The target is a ubiquitin-like domain-containing protein from Clostridia.

Target sequence (residues cited without a prefix): MDQDKVIITVNFIKRNISHDLEVPLDISANELCFALFELYLPSTEESFEHYYLRTERPIALLKGDSTLREFGIRNGSIINITR

Starting antibody Fv (heavy chain H: and light chain L:, each numbered sequentially): VH: QVQLVQSGAEVKKPGSSVKVSCKASGYTFTSSGISWVRQAPGQGLEYLGYIDAKYNFANYNEKFKGRVTITADKSTSTAYMELSSLRSEDTAVYYCARELLRGLDDDDFDVWGQGTMVTVSS VL: DVVMTQSPLSLPVTLGQPASISCRSSQSLVDGDDKGFLNWFQQRPGQSPRRLIYKVSNRDSGVPDRFSGSGSGTDFTLKISRVEAEDVGVYYCMQSLQRPHTFGQGTKLEIK

The predicted pose of the binder on its target:
């Protein structure tokens, strides 16, 4: 195993906000989604489950219990928060 | 009582690394993040970056171009900041401070550590 | 990055007189209905910074009521109604709207 963390760019499309984050590769897609809501959208009424993480490099839809590593997320991957 | 207690002063040579610790007590460590700020002698305050203690997400000031690494250990309630490729201009007091998740409004940098002097000299 | 500009950088004050420190941001610090994500810190000689004011005007616990913050958008002010000897130190504004959080240059308050 050559890395346990990755630097990604997270775009909040509705708010036109972008953040570069170093995150663990061994968290799940659901954990990432929930964490991003908690850290950046805490006053949103509810339902992070109505949001999906769309990625680039690779192009995928992140959902479920698979880890970012299993999805092939790597340095420079882009995570788009859409609704 | 909320406290952040930092490791002791360090003297380092250029090109080496330093790792400063910040041990939290008196609150739930995972309820907030830890940020790092430095102050060169006679100078102002400069933000280095932060880590979220629950998820271990880190964000870094790009000025440091990947020389800074911030980590957290939930089991010991301790955050760490490591600065590599040290230069004489990195001589400063390094502070940790508590930083809340966005959306809470009364705990942003409300508690600071005592500071750790790092001196880089040949 | 959001640039924070303080004035004055040096502020000699006679004991018992008022003092005022200005802070300007390069972009609005307002998000939603809040007055802004602008904080004030005091650093006494030889000590760590101490938060005085958060979200423009909210005084932290244990901060004397002679300290007050005001402003909106991009222009903010810290006022001390009657300066006391213990107020000597450097005062910093900081924006907390976005990362990296950025500080003003500092205002050194001295008793003349």
């Amino acid at each position: 195993m050559d890395q346990d963390k990755v630097i990604i760019t997270v775009n909040f499309i509705k708010r036109n906000i972008s953040h570069d984050l170093e995150v663990p590769l061994d968290i799940s897609a659901n954990e990432l989604c929930f964490a991003l809501f908690e850290l950046y959208l805490p006053s949103t009424e509810e339902s992070f489950e109505h949001y999906y993480l769309r990625t680039e490099r690779p192009i995928a839809l992140l959902k479920g219990d698979s880890t970012l590593r299993e999805f092939g997320i790597r340095n420079g991957s882009i995570i788009n928060i859409t609704r | 009582q909320v406290q952040l207690v930092q490791s002791g002063a360090e003297v380092k040579k250029p090109g080496s690394s330093v790792k400063v610790s910040c041990k939290a007590s008196g609150y739930t460590f995972t309820s907030s993040g830890i940020s790092w700020v430095r102050q060169a002698p006679g100078q102002g305050l400069e933000y280095l970056g932060y880590i979220d203690a629950k998820y271990n997400f880190a964000n870094y000031n790009e000025k440091f171009k990947g020389r800074v690494t911030i980590t957290a250990d939930k089991s010991t309630s301790t955050a760490y900041m490591e600065l590599s490729s040290l230069r004489s201009e990195d001589t400063a007091v390094y502070y940790c401070a508590r930083e809340l998740l966005r959306g809470l409004d009364d705990d942003d940098f409300d508690v600071w550590g005592q500071g750790t002097m790092v001196t880089v000299s040949s | 990055d959001v640039v924070m500009t303080q004035s004055p950088l040096s502020l000699p004050v006679t004991l018992g007189q008022p003092a005022s420190i200005s802070c300007r941001s390069s972009q609005s610090l307002v998000d939603g209905d809040d007055k802004g994500f602008l904080n004030w810190f005091q650093q006494r000689p030889g000590q760590s910074p101490r938060r005085l004011i958060y979200k423009v005007s909210n005084r932290d616990s244990g901060v004397p009521d002679r300290f007050s913050g005001s402003g909106s958008g991009t222009d903010f002010t810290l006022k001390i109604s009657r300066v006391e000897a213990e107020d000597v130190g450097v005062y910093y504004c900081m924006q907390s709207l976005q990362r990296p959080h950025t500080f003003g240059q500092g205002t050194k308050l001295e008793i003349k």

All structures and outcomes described here are computed predictions, and none has been measured.

## Candidate 1

The mutation is F to I at position H:57, in CDR-H2, where phenylalanine lies against L21, V23, P24, I27, L32, A35 and L39. Computed binding goes up, and this candidate becomes the incumbent. Isoleucine keeps only L21, V23 and I27, while H:Y55 gains E31 and H:N59 gains L21. A smaller hydrophobic side chain may let the surrounding loop settle closer.

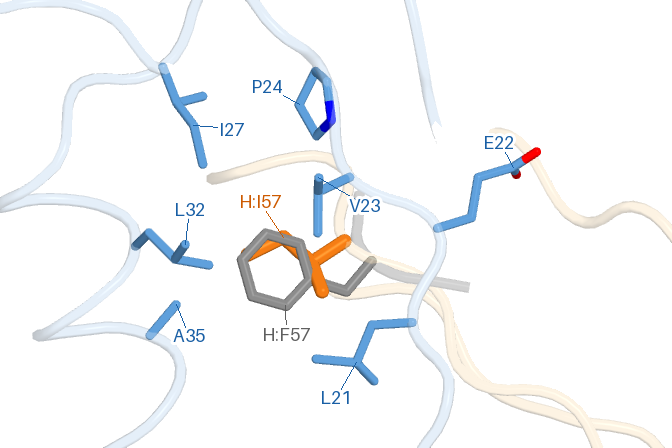
F to I at position H:57 near L21, V23 and I27, with the old side chain gray, the new one orange and target residues blue. Throughout, dashed lines are the polar contacts of just the one model drawn; the text counts only contacts that most of the models share.

## Candidate 2

A to T at position H:58 alters a residue that forms a backbone-to-backbone hydrogen bond with E22. The result is a predicted loss, so alanine stays. Threonine adds hydrogen bonds to E22, and H:N56 gains others to Q3 and K5. These contacts do not explain the loss, though the site may accommodate extra bulk poorly.

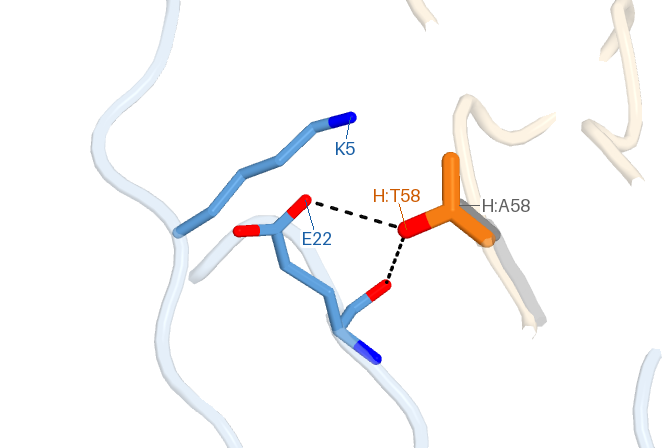
A to T at position H:58, beside K5 and E22.

## Candidate 3

D to E at position H:52 accompanies L to K at position H:104. The aspartate sits near the similarly charged E38; the leucine, in CDR-H3, has no stable target contact. The modelled interaction gets stronger, and both mutations are kept. H:E52 reaches L39, while H:K104 makes no lasting contact. Glutamate's extra length may help, but neither mutation is tested alone.

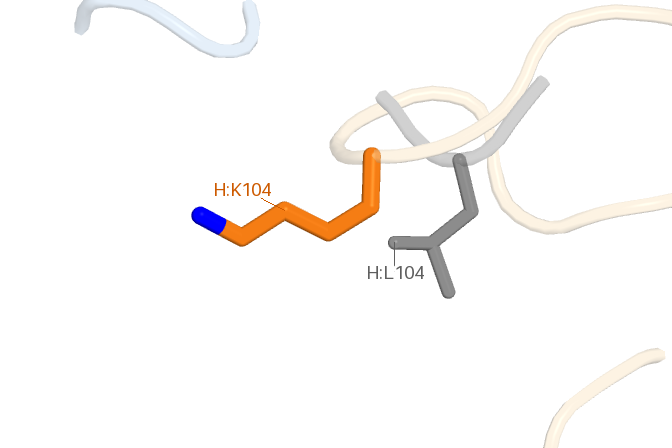
L to K at position H:104, with no target residue near enough to draw.

## Candidate 4

A to F at position H:58 is paired with N to Y at position H:59. Alanine bonds to the E22 backbone; asparagine bonds to the D20 backbone and touches L21. Computed binding goes down, and the incumbent stands. H:F58 rests on E22 and H:Y59 on H19 and L21, but framework residue H:Y60 loses its hold on E22, which may outweigh the new packing.

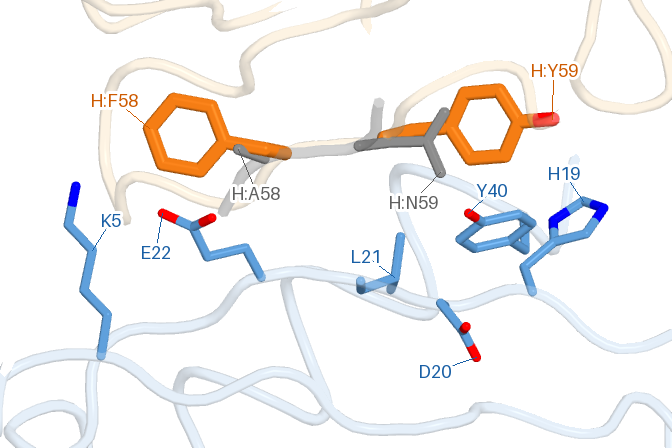
A to F at position H:58 and N to Y at position H:59, near H19, D20, L21 and E22.

## Candidate 5

The mutations are Y to K at position H:55 and G to Y at position H:103. The original tyrosine covers I27, E31 and A35, while glycine grazes E38 and S43. The pair is predicted to weaken binding greatly and is dropped. No reliable bound structure emerges, so lost packing and crowding in CDR-H3 are only possible explanations.

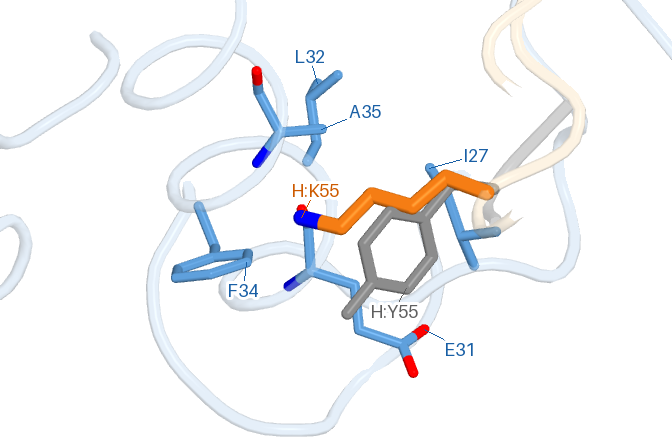
Y to K at position H:55, overlaid on the incumbent's pose near I27, E31 and A35.

## Candidate 6

This candidate combines N to D at position H:56, A to T at position H:58 and R to P at position H:102. Asparagine lightly touches K5, E22 and P24, alanine bonds to E22, and arginine skims E38, L39 and Y40. A large predicted loss leaves the incumbent in place. The complex cannot be modelled with confidence, so contacts offer no explanation.

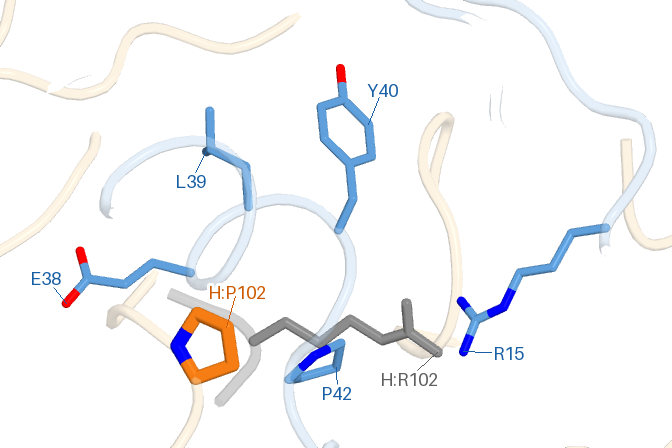
R to P at position H:102, with E38, L39, Y40 and P42.

## Candidate 7

I to W at position H:51 joins N to L at position H:56 and G to S at position H:103. All three originals make glancing contacts: isoleucine with K5, asparagine with K5, E22 and P24, and glycine with E38 and S43. Computed binding goes down sharply, and none is kept. Tryptophan finds no stable contact, the others remain peripheral, and H:E52 approaches the negative E38. These small shifts leave the size of the loss unexplained.

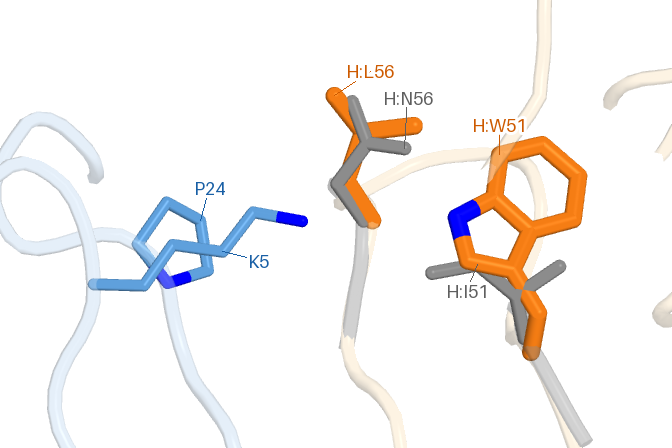
I to W at position H:51 and N to L at position H:56, with K5 and P24.

## Candidate 8

N to M at position H:59 replaces the side chain that bonds to the D20 backbone and touches L21. A predicted gain makes this the incumbent. Methionine gives up the hydrogen bond and retains L21, suggesting that a flexible, nonpolar partner for that leucine is worth more than the polar contact.

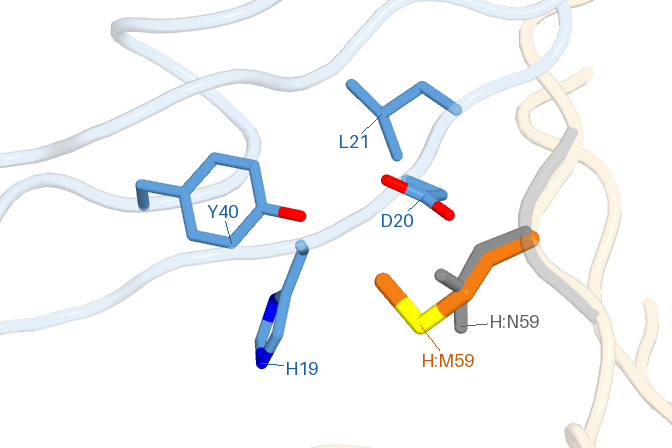
N to M at position H:59, near H19, D20, L21 and Y40.

## Candidate 9

A to F at position H:58 now comes alone, at the residue paired with the E22 backbone. The modelled interaction gets much weaker, and alanine is retained. Phenylalanine preserves the backbone bond and lies against E22, but H:Y60 loses both its hydrogen bond and its packing there. The new ring probably displaces a more useful partner.

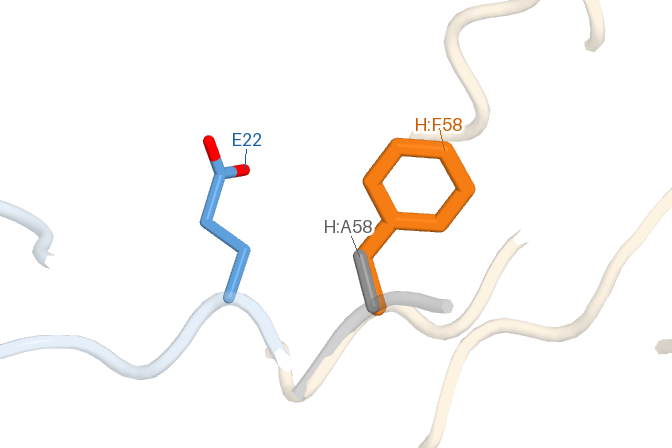
A to F at position H:58, beside E22.

## Candidate 10

The mutations are M to H at position H:59, R to N at position H:102 and R to N at position L:99. Methionine contacts L21, H:R102 lies on F37 and E38 and bonds to the P42 backbone, and L:R99 brushes H19 and L39. Computed binding goes down, so the set is discarded. Histidine keeps L21 and L:N99 meets H19, but H:N102 scarcely reaches the target, and the salt bridge from H:K65 to D20 disappears. Either loss could contribute.

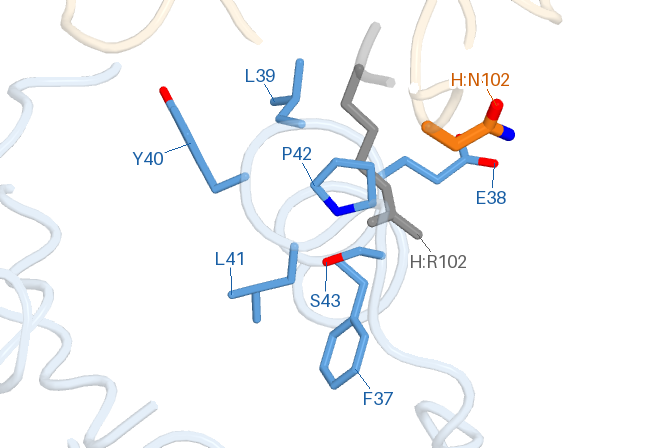
R to N at position H:102, near F37, E38 and P42.

## Candidate 11

A to T at position H:58 and R to P at position H:102 alter the backbone partner of E22 and the arginine contacting F37, E38 and P42. The pair is predicted to weaken binding and is not kept. Threonine adds a hydrogen bond to E22, and proline sits on E38 and L39. Losing the P42 bond and the H:K65 salt bridge to D20 may matter, although threonine alone is already unfavorable in candidate 2.

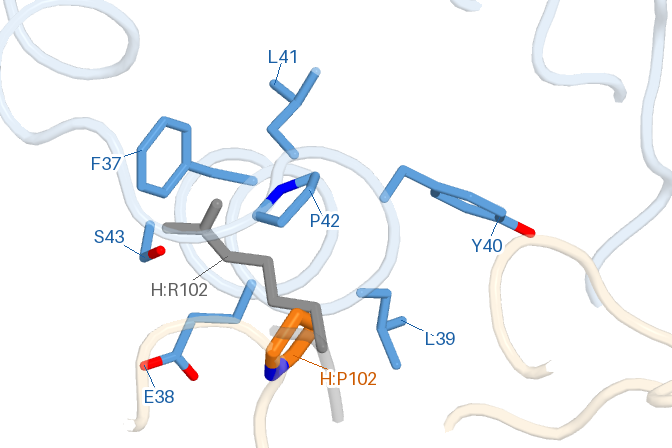
R to P at position H:102, alongside F37, E38, L39 and P42.

## Candidate 12

N to M at position H:56 comes with I to Y at position H:57. Asparagine skirts K5, E22 and P24, while isoleucine rests on L21 and V23. The predicted loss is large, and the incumbent holds. H:M56 stays peripheral, and H:Y57 contacts V23, A35 and L39, while H:Y55 loses A35 and H:M59 loses L21. A ring here may obstruct its neighbors, consistent with candidate 1, though its effect is not isolated.

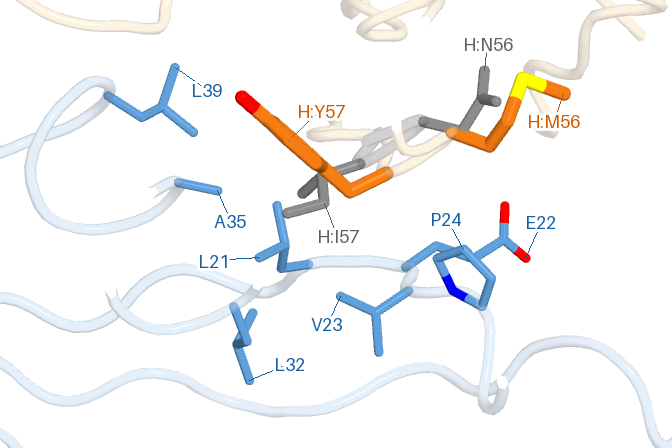
N to M at position H:56 and I to Y at position H:57, near L21, V23, A35 and L39.

## Candidate 13

A to E at position H:58 puts a charge on the backbone partner of E22. Computed binding goes down steeply, and the mutation is dropped. Glutamate forms a salt bridge with K5 but lies against E22, which loses its contacts with H:Y60. Crowding and charge repulsion likely outweigh the bridge.

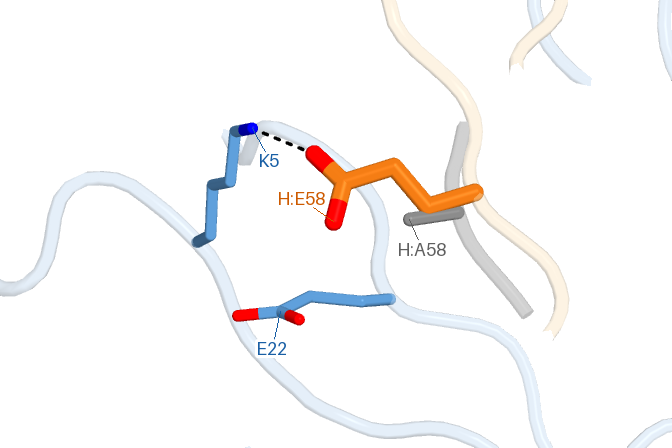
A to E at position H:58, with K5 and E22.

## Candidate 14

A to Y at position H:58 replaces the same E22-bonded alanine. This brings a large predicted loss, leaving the incumbent unchanged. Tyrosine hydrogen-bonds to K5 and leans on K5 and E22, while H:Y60 no longer packs against E22. Competition for space is again a plausible cause.

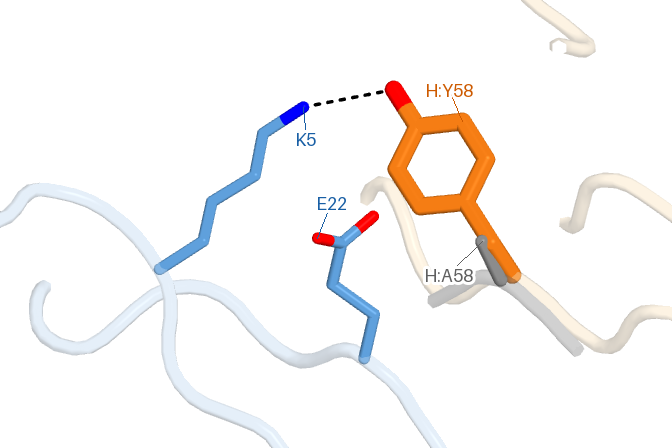
A to Y at position H:58, near K5 and E22.

## Candidate 15

Y to R at position H:55 exchanges a ring that rests on E31 and A35. Computed binding is essentially unchanged, and tyrosine stays. Arginine lies along E31, F34 and A35, bonds to the E31 backbone and forms a salt bridge with E38. The cost of desolvating and ordering it may cancel these additions.

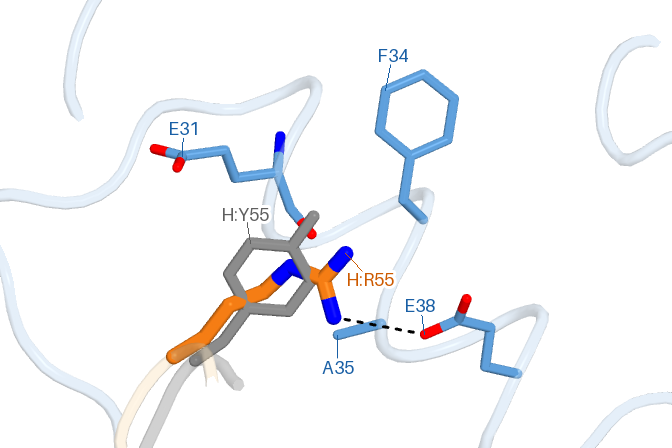
Y to R at position H:55, with E31, F34, A35 and E38.

## Candidate 16

A to Y at position H:58 is combined with L to V at position H:101; the original residues contact E22 and E38, respectively. The modelled interaction gets far weaker, and neither is kept. Valine still touches E38, while the new tyrosine lies on E22 and H:Y60 loses it. New light-chain contacts with R15, I17 and P42 apparently cannot offset a disruption resembling that in candidate 14.

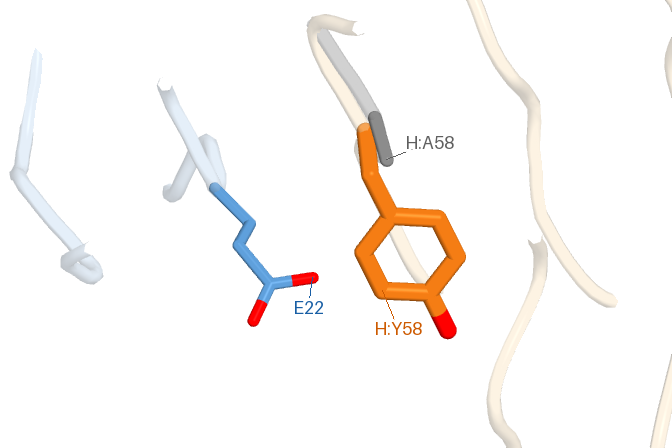
A to Y at position H:58, beside E22.

## Candidate 17

The mutations are G to Q at position H:103, F to V at position H:109 and D to L at position L:31. Glycine only grazes S43, and the other two lack stable target contacts. Together they are predicted to strengthen binding, and all enter the incumbent. Glutamine lies on F37 and E38, makes backbone-to-backbone bonds with E38 and L41, and bonds to the E45 backbone. L:L31 meets P42, H:R102 shifts onto L39 and Y40, and H:V109 remains unengaged. Better anchoring of CDR-H3 and a nonpolar partner for P42 may both help, but their shares cannot be separated.

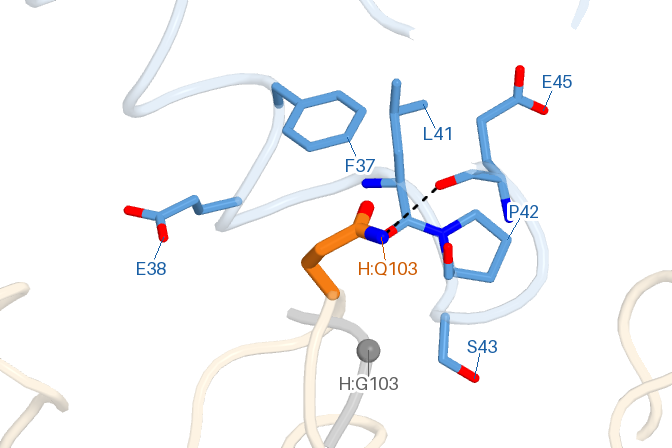
G to Q at position H:103, with the previous binder overlaid on the new pose near F37, E38, L41 and E45.

## Final design

Candidate 17 is the best overall, with a confidently modelled interface and a large predicted gain over the start. It carries H:E52, H:I57, H:M59, H:Q103, H:K104, H:V109 and L:L31.

Final sequence: VH: QVQLVQSGAEVKKPGSSVKVSCKASGYTFTSSGISWVRQAPGQGLEYLGYIEAKYNIAMYNEKFKGRVTITADKSTSTAYMELSSLRSEDTAVYYCARELLRQKDDDDVDVWGQGTMVTVSS VL: DVVMTQSPLSLPVTLGQPASISCRSSQSLVLGDDKGFLNWFQQRPGQSPRRLIYKVSNRDSGVPDRFSGSGSGTDFTLKISRVEAEDVGVYYCMQSLQRPHTFGQGTKLEIK

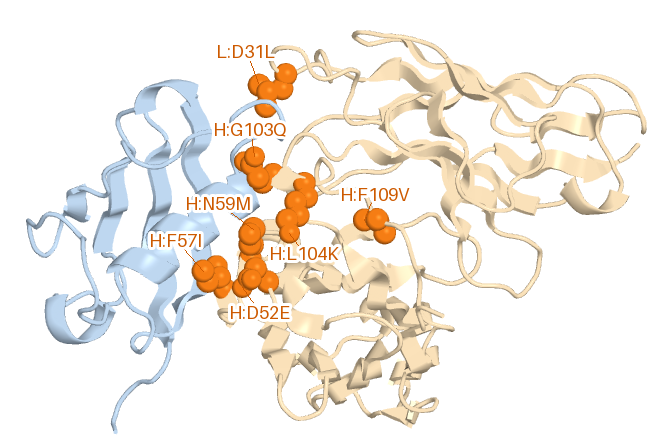
The final complex, with the target pale blue, the binder pale orange and side chains that differ from the start as orange spheres.

The predictions favor aliphatic side chains against the target's L21, V23 and I27 patch: isoleucine at H:57 and methionine at H:59. E22 is best served by the backbone of a small alanine at H:58, with H:Y60 alongside. At H:55, either tyrosine or arginine can cover E31 and A35.

Around F37 to E45, the favored design uses long polar residues, H:R102 and H:Q103, that combine packing with backbone hydrogen bonds, while H:E52 meets L39 and L:L31 meets P42. Support for these choices comes only from combined mutations.

The predictions argue against enlarging H:58, even when that adds hydrogen bonds or a salt bridge, and against an aromatic ring at H:57. More tentatively, they disfavor shortening H:R102. On this target, a new contact seems to be of little value when it displaces a neighbor's.